Student: The target is a PTS EIIA type-2 domain-containing protein from Erysipelotrichaceae, possibly just one domain: MHFDTKEEILDFMIKKLEAENAVKPGFRKSVYKREKIGSTLLENGVAIPHGMPTEVNKTSIVVATLENPVKWSSHWADLIILLAVPENNANEFESMIIELYSLISNTEIIKTIKNAVHVDELL

The starting binder is a nanobody: QVQLVESGGGLVQAGGSLRLSCAASGRTFNIYSMGWFRQAPGKEREFVAAINNNGDSTYYADSVKGRFTISRDNAKNTVYLQMNSLKPEDTAVYYCAAKDISTFDPDSPSSYKYWGQGTQVTVSS

Folding the sequences together gives this model.
């Protein structure tokens, strides 16, 4: 998969959730609104875009690896993890982010993820 | 899951400068957005400044724009507030606060989950 911009990647990933009815119509706007407040970039080239919990029908994760990094605010990202977490699981969101961050902070784990997702996407 | 301790407050003359520090302990400082709030006697706690987890976005209350600068050093688990051109109306207890990256309201105190104990700033005329 080849993407030139953050917006193209987000559009593609959000469409997958919309096609599965995992999210409500307002989810798309809320993802862009959240990124505008401040990018969801973590360290090691990983971004974790997400939308408003009230716009989520079921917990969903979309993972994309990029052959070429894409500009993500003031830095570059090559692993994008779109999160959709509904209101009834919102209290667990911080714990989920902590666990996810622990996994992607391990250099060997992130290498394994990037090598295993050779086709630029897993769900 | 994060503890916050402010330092750097004190007494300063109007027109002067102070730099506040907020040291964070606990896990994964890099997933928290940080804010500074202040509360003067008899007033509600008000927003001062916020910075997202990676430092690429900052927000300021209108009353401090151009005078205060928020920054963070994730290697040191610390957030800073550089306060310049201080005025008597800046006198307050300043609080450091943290929230995870899931919330959408950088200037709302209710969106912040963890709070420091505060540090007093007094600006004399």
């Amino acid at each position: 998969m080849h993407f030139d911009t953050k917006e193209e990647i987000l559009d593609f990933m959000i469409k997958k959730l919309e096609a599965e009815n995992a999210v409500k119509p307002g989810f798309r706007k809320s993802v862009y609104k959240r990124e505008k407040i401040g990018s969801t970039l973590l360290e090691n080239g990983v971004a974790i875009p997400h939308g408003m919990p009230t716009e989520v029908n079921k917990t969903s994760i979309v993972v994309a690896t990029l052959e070429n990094p894409v500009k993500w605010s003031s830095h570059w990202a090559d692993l994008i993890i779109l999160l959709a977490v509904p209101e009834n699981n919102a209290n667990e969101f911080e714990s989920m982010i902590i666990e996810l961050y622990s996994l992607i902070s391990n250099t060997e784990i992130i290498k394994t993820i990037k090598n295993a997702v050779h086709v630029d996407e897993l769900l | 899951q994060v503890q916050l301790v402010e330092s750097g407050g004190g007494l300063v003359q109007a027109g002067g400068s102070l730099r506040l520090s907020c040291a964070a302990s606990g896990r994964t400082f890099n997933i928290y957005s940080m804010g500074w709030f202040r509360q003067a006697p008899g007033k509600e706690r008000e927003f001062v400044a916020a910075i997202n987890n990676n430092g690429d976005s900052t927000y300021y209350a209108d009353s401090v724009k151009g005078r205060f600068t928020i920054s963070r050093d994730n290697a040191k688990n610390t957030v800073y507030l550089q306060m310049n051109s201080l005025k008597p109306e800046d006198t307050a207890v300043y609080y450091c606060a943290a929230k995870d990256i899931s919330t959408f309201d950088p200037d709302s105190p209710s969106s912040y989950k963890y709070w420091g104990q505060g540090t007093q700033v007094t600006v004399s005329s």

Where do they meet?

Tutor: Numbering each chain sequentially, the nanobody's CDR1 lies against the target helix carrying E94, I97, I98 and Y101. CDR2 follows target residues I37 to L41 and reaches S73. CDR3 meets target S30, R34, H50 to M52, F93 and E94. All structures here are computed models, and the binding outcomes are predictions drawn from them. Each variant carries replacements in the binder and is compared with the reference, the best design so far.

Student: Is predicted binding stronger or weaker with N54S+S102D?

Tutor: Weaker. Binder N54 hydrogen-bonds to target S39 and the backbone of S39 and L41, which the shorter serine hardly reaches. Aspartate at binder 102 gives up serine's packing against target F93. Either loss could matter.

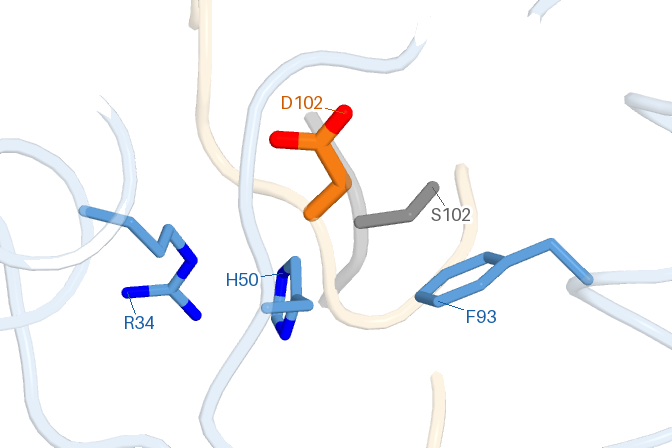
S102D near target R34, H50 and F93, with the old side chain gray, the new one orange and target residues blue. Each close-up shows one of several predicted models, with close polar atoms joined by dashes; the discussion ignores those that don't recur across predictions.

Student: Does N52L+F104L show enhanced predicted affinity over the reference?

Tutor: No, diminished. Leucine at 52 still touches target G38 but loses asparagine's bond to the S39 backbone. Binder F104 nestles among target S30, K33, R34, I37, G51 and M52, whereas leucine retains only M52, suggesting it fills that pocket poorly.

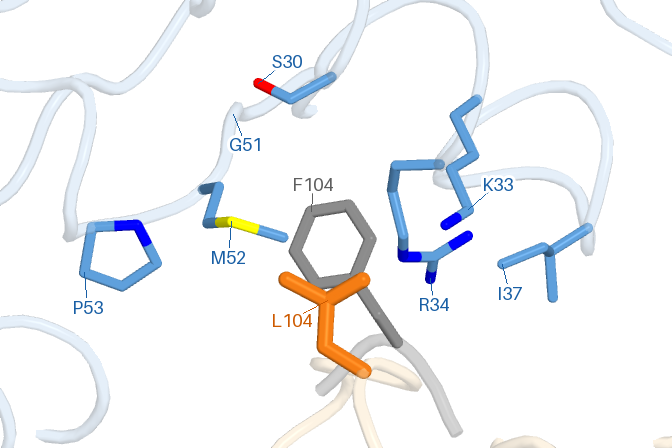
F104L among target S30, K33, R34, I37, G51 and M52.

Student: Is T103S+F104D expected to keep, gain or lose binding?

Tutor: Likely to lose it. Binder T103 only grazes target R34, but F104 has extensive contacts, and a small charged group may be a poor substitute for its ring. The variant's placement is too uncertain to describe new contacts.

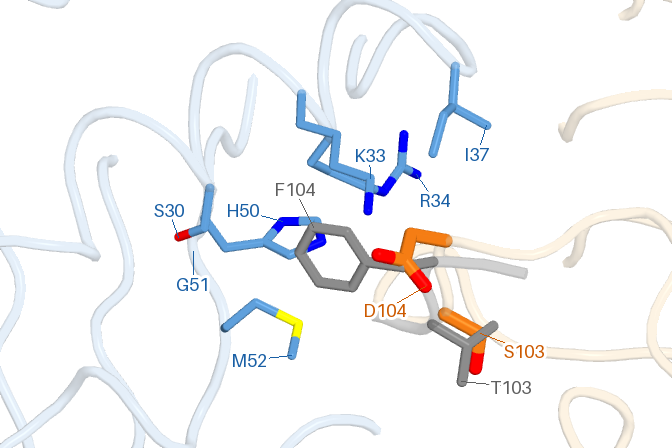
T103S+F104D near target R34, I37, H50 and M52.

Student: Is S57L likely to strengthen binding?

Tutor: No, it probably weakens it. Leucine packs against target G38, which serine only brushes, but binder N54 and D56 lose bonds to the target's L41 backbone and S39, respectively. The extra bulk may unsettle CDR2.

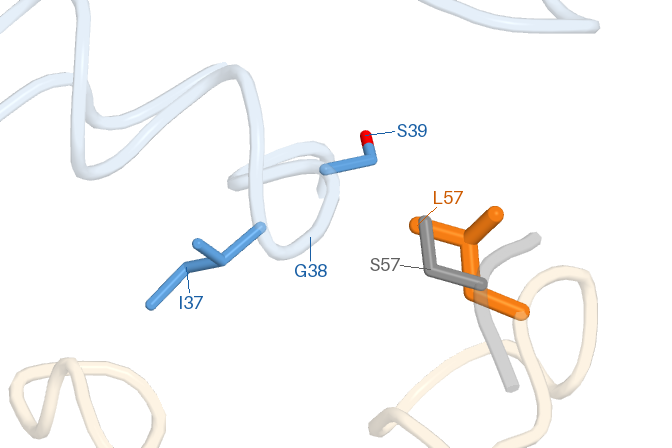
S57L beside target I37, G38 and S39.

Student: What's the likely effect of N54M+F104T?

Tutor: Likely a loss in binding. Methionine rests against target L41 in place of asparagine's hydrogen bonds, and threonine at 104 packs only against target R34 and I37. Binder D56 also loses its bonds to target S39 and S73.

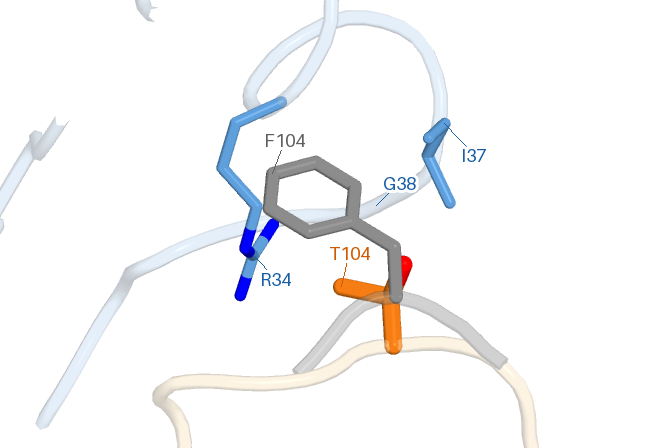
F104T near target R34, I37 and G38, with the old binder overlaid on the new pose.

Student: Does Y32F come out stronger or weaker?

Tutor: Weaker, in the prediction. The ring still lies against target E94, but the hydrogen bond to it disappears. Since only a hydroxyl is removed, that bond appears valuable.

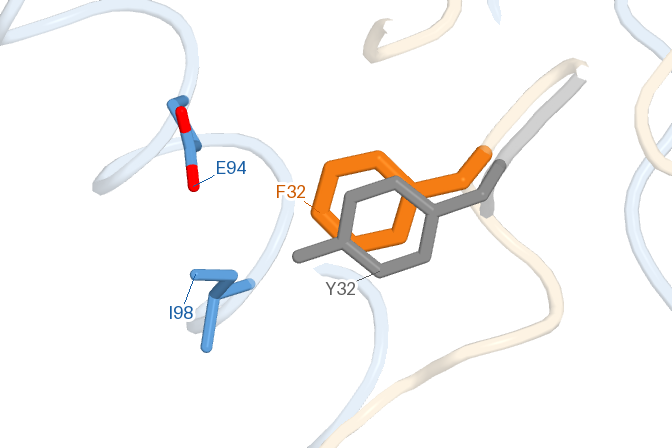
Y32F beside target E94 and I98.

Student: Is affinity expected to be enhanced by N30H+D100E+F104L?

Tutor: No, greatly diminished. The variant replaces binder N30, which bonds to target E43 and Y101, keeps a negative charge at 100, originally near target E94, and removes the ring at 104. No reliable pose emerges, so the cause remains open.

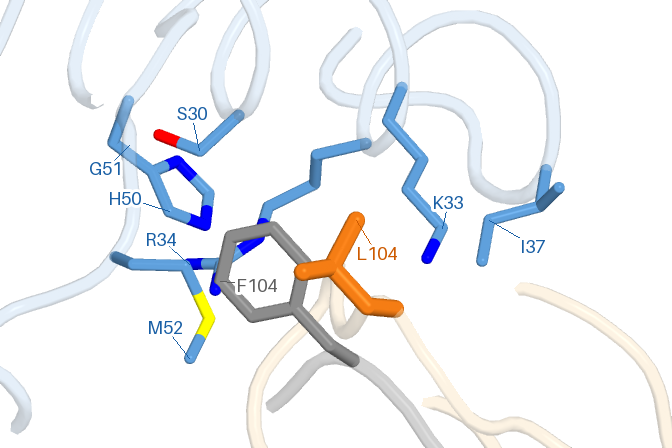
F104L near target S30, R34, I37 and M52.

Student: Should D100Y+F104V keep, gain or lose binding?

Tutor: It is likely to lose a great deal. Tyrosine removes a like charge near target E94 but adds bulk, while valine is much smaller than phenylalanine. The pose is again uncertain, so the contacts cannot explain the drop.

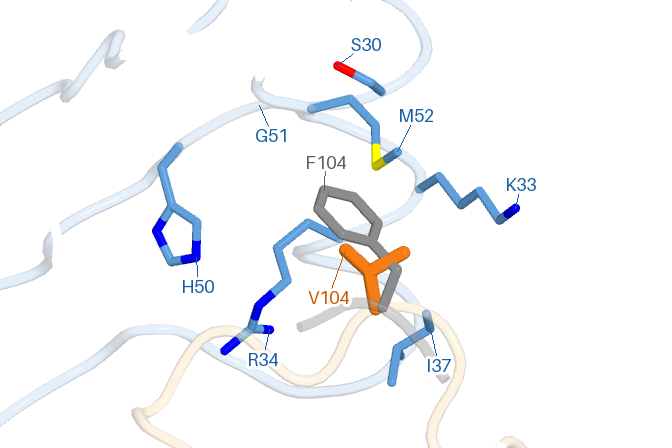
F104V near target K33, R34, I37 and G51.

Student: Is I101Y likely to strengthen binding?

Tutor: Yes, likely. Isoleucine packs against target I48 and H50; tyrosine keeps both and reaches F93 and I97. Wider coverage of this largely nonpolar patch plausibly outweighs the backbone bonds to target R34 and H50 that drop out of this model. This variant becomes the reference.

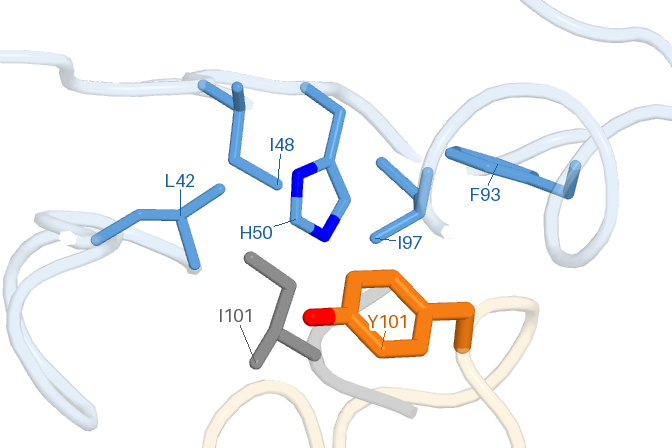
I101Y among target L42, I48, H50, F93 and I97, with the old binder overlaid on the new pose.

Student: What's the likely effect of T28W+N52F+N53H?

Tutor: Likely a gain in binding. Tryptophan extends the contact at 28 from target I98 to target Y101 and S102. Phenylalanine trades a bond to the target's S39 backbone for packing against R34, I37 and G38. Histidine keeps the bond to the target's L41 backbone and adds contact with T40. The rings seem to cover more surface, though none can be credited alone. All three carry forward.

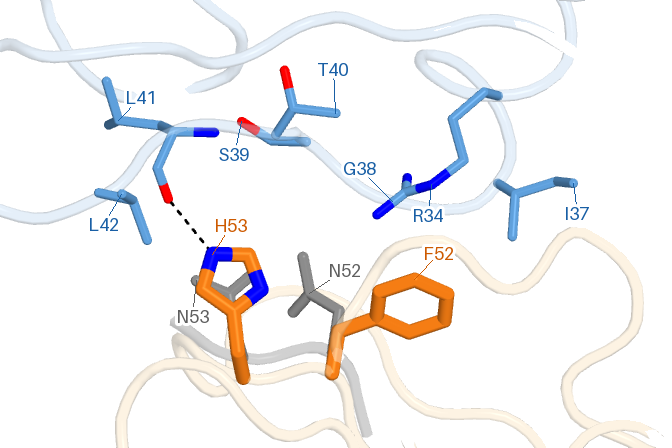
N52F+N53H along target R34, I37, G38, T40 and L41.

Student: Stronger or weaker with Y114N?

Tutor: Weaker, by prediction. Binder Y114 both packs against and hydrogen-bonds to target E94. Asparagine makes no lasting target contact, probably because it is too short.

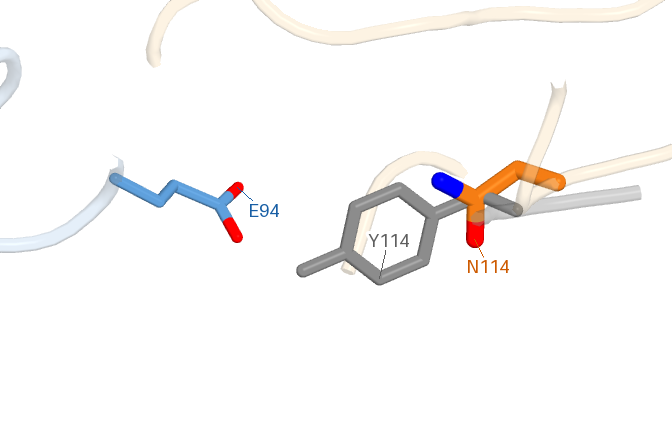
Y114N beside target E94.

Student: Does D100A+Y101E+F104Y enhance modelled affinity?

Tutor: No, it is much diminished. Alanine removes the like charge near target E94, and tyrosine at 104 gains bonds to the target backbone at S30, H50 and M52. But glutamate at binder 101 packs only against target F93, abandoning the ring's contacts with T40, L42, H50 and I97. A charge in that nonpolar patch is a plausible cause, though it is not isolated.

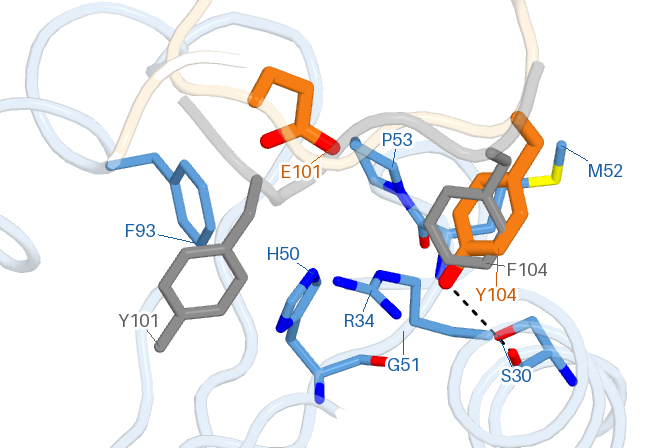
Y101E+F104Y near target S30, R34, H50, M52 and F93.

Student: Is D56E+K99A expected to keep, gain or lose binding?

Tutor: Likely to gain. In the current reference, binder D56 only skims target S74 and H75. The longer glutamate hydrogen-bonds to target S73 and S74, which may explain the gain. Neither residue at binder 99 holds a target contact, so any contribution there is probably indirect. Both replacements join the reference.

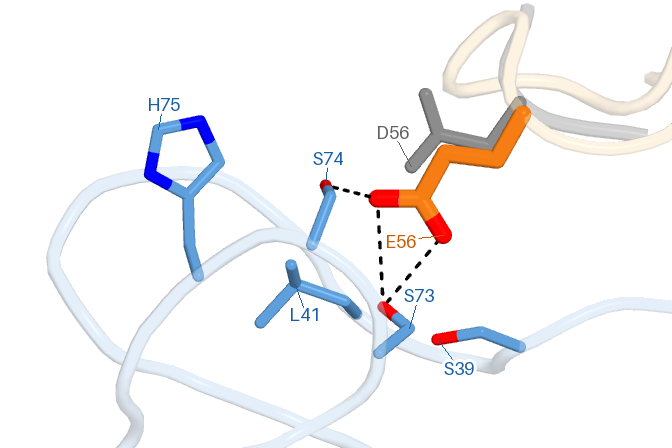
D56E near target S39, S73, S74 and H75.

Student: Is I31V+Y32F+E56P likely to strengthen binding?

Tutor: No, it probably weakens it greatly. Valine keeps target I97 and Y101 but loses I98, phenylalanine cannot bond to target E94, and proline forfeits the bonds to target S73 and S74. These losses may add up.

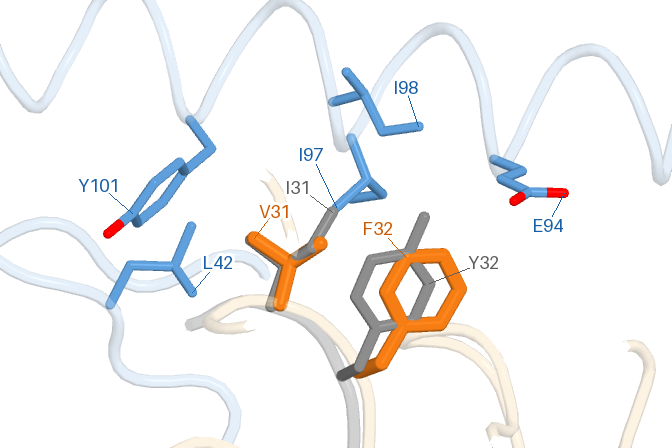
I31V+Y32F against target E94, I97, I98 and Y101.

Student: What's the likely effect of F52I+Y114N?

Tutor: Likely a loss in binding. Isoleucine keeps target I37 and G38 but misses R34. Asparagine again leaves target E94, and binder K113 loses its salt bridge there too. Y114N is already unfavorable alone, so the cost of F52I is unclear.

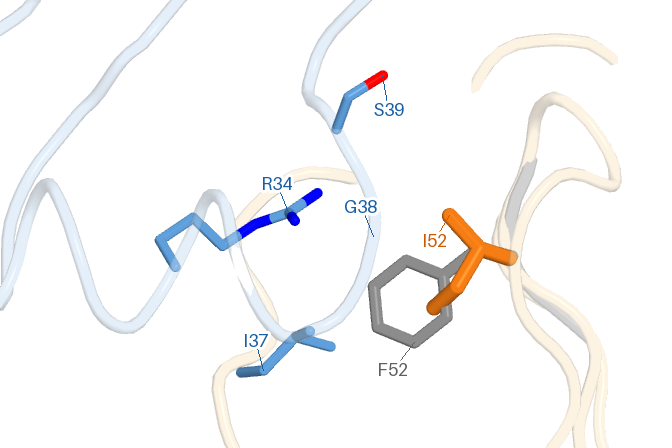
F52I beside target R34, I37, G38 and S39.

Student: Is T103I+F104Y predicted to bind more strongly or more weakly?

Tutor: More strongly, and it becomes the reference. Isoleucine preserves the bond from the binder backbone at 103 to target R34. Tyrosine keeps a ring in the pocket and adds hydrogen bonds to the target backbone at S30, H50 and M52. These probably help, although T103I may contribute, and the same bonds do not rescue D100A+Y101E+F104Y.

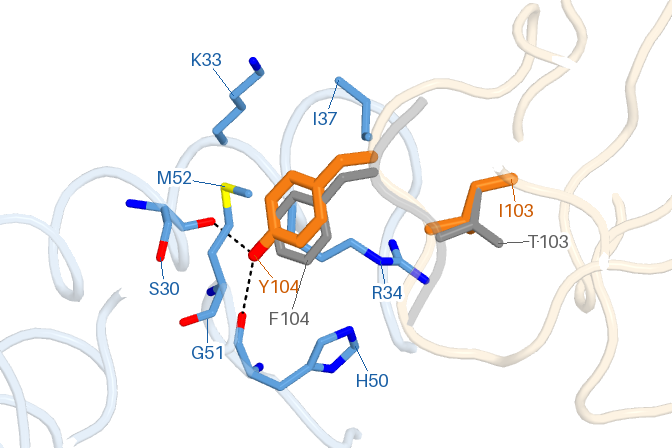
T103I+F104Y among target S30, R34, I37, H50 and M52.

Student: Does W28T+I103S+Y104T show enhanced predicted affinity?

Tutor: No, sharply diminished. Threonine at 28 retains only target Y101, and serine at 103 loses the backbone bond to target R34. Threonine at 104 merely grazes target R34 and I37, giving up tyrosine's packing and hydrogen bonds.

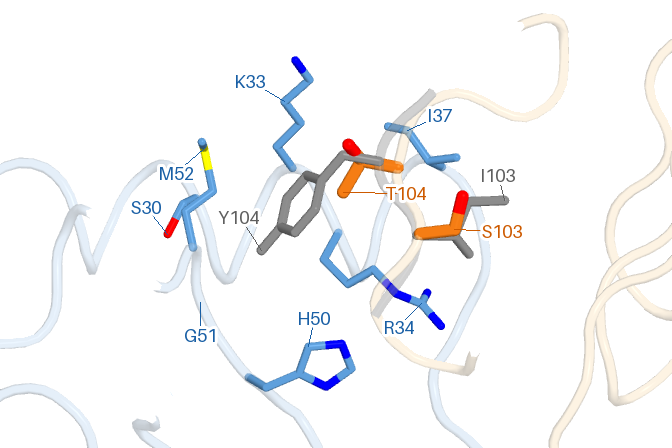
I103S+Y104T near target S30, R34, I37, H50 and M52.

Student: Which design is best overall?

Tutor: The one carrying T28W+N52F+N53H+D56E+K99A+I101Y+T103I+F104Y. It has a confidently modelled interface and is predicted to bind far better than the starting nanobody.

Its sequence is: QVQLVESGGGLVQAGGSLRLSCAASGRWFNIYSMGWFRQAPGKEREFVAAIFHNGESTYYADSVKGRFTISRDNAKNTVYLQMNSLKPEDTAVYYCAAADYSIYDPDSPSSYKYWGQGTQVTVSS

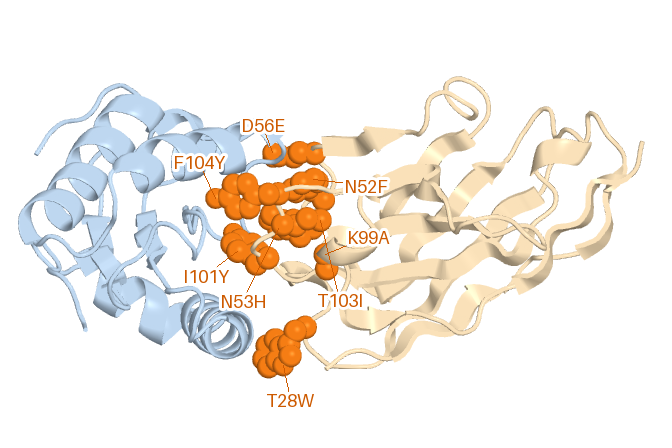
The final complex, with the target pale blue, the binder pale orange and side chains that differ from the start as orange spheres.

Student: What does this target want from a binder?

Tutor: The predictions favor two aromatic anchors in CDR3. Tyrosine at binder 101 covers the patch around target I48, H50, F93 and I97. Tyrosine at 104 fills the pocket between target S30, R34, I37 and M52 and bonds to its backbone. They also favor tyrosines at binder 32 and 114, whose hydroxyls reach target E94 alongside the salt bridge from binder K113.

With less certainty, since these positions change in groups, they favor binder W28, N30 and I31 against the target helix around I98 and Y101. In CDR2, they favor rings at 52 and 53, asparagine at 54 for target S39 and L41, and glutamate at 56 for target S73 and S74.

They argue against leucine at binder 57, losing either tyrosine's bond to target E94 and, tentatively, a negative charge at binder 101. Above all, keep the ring at 104: every variant without it is predicted to bind worse, though each carries other replacements too.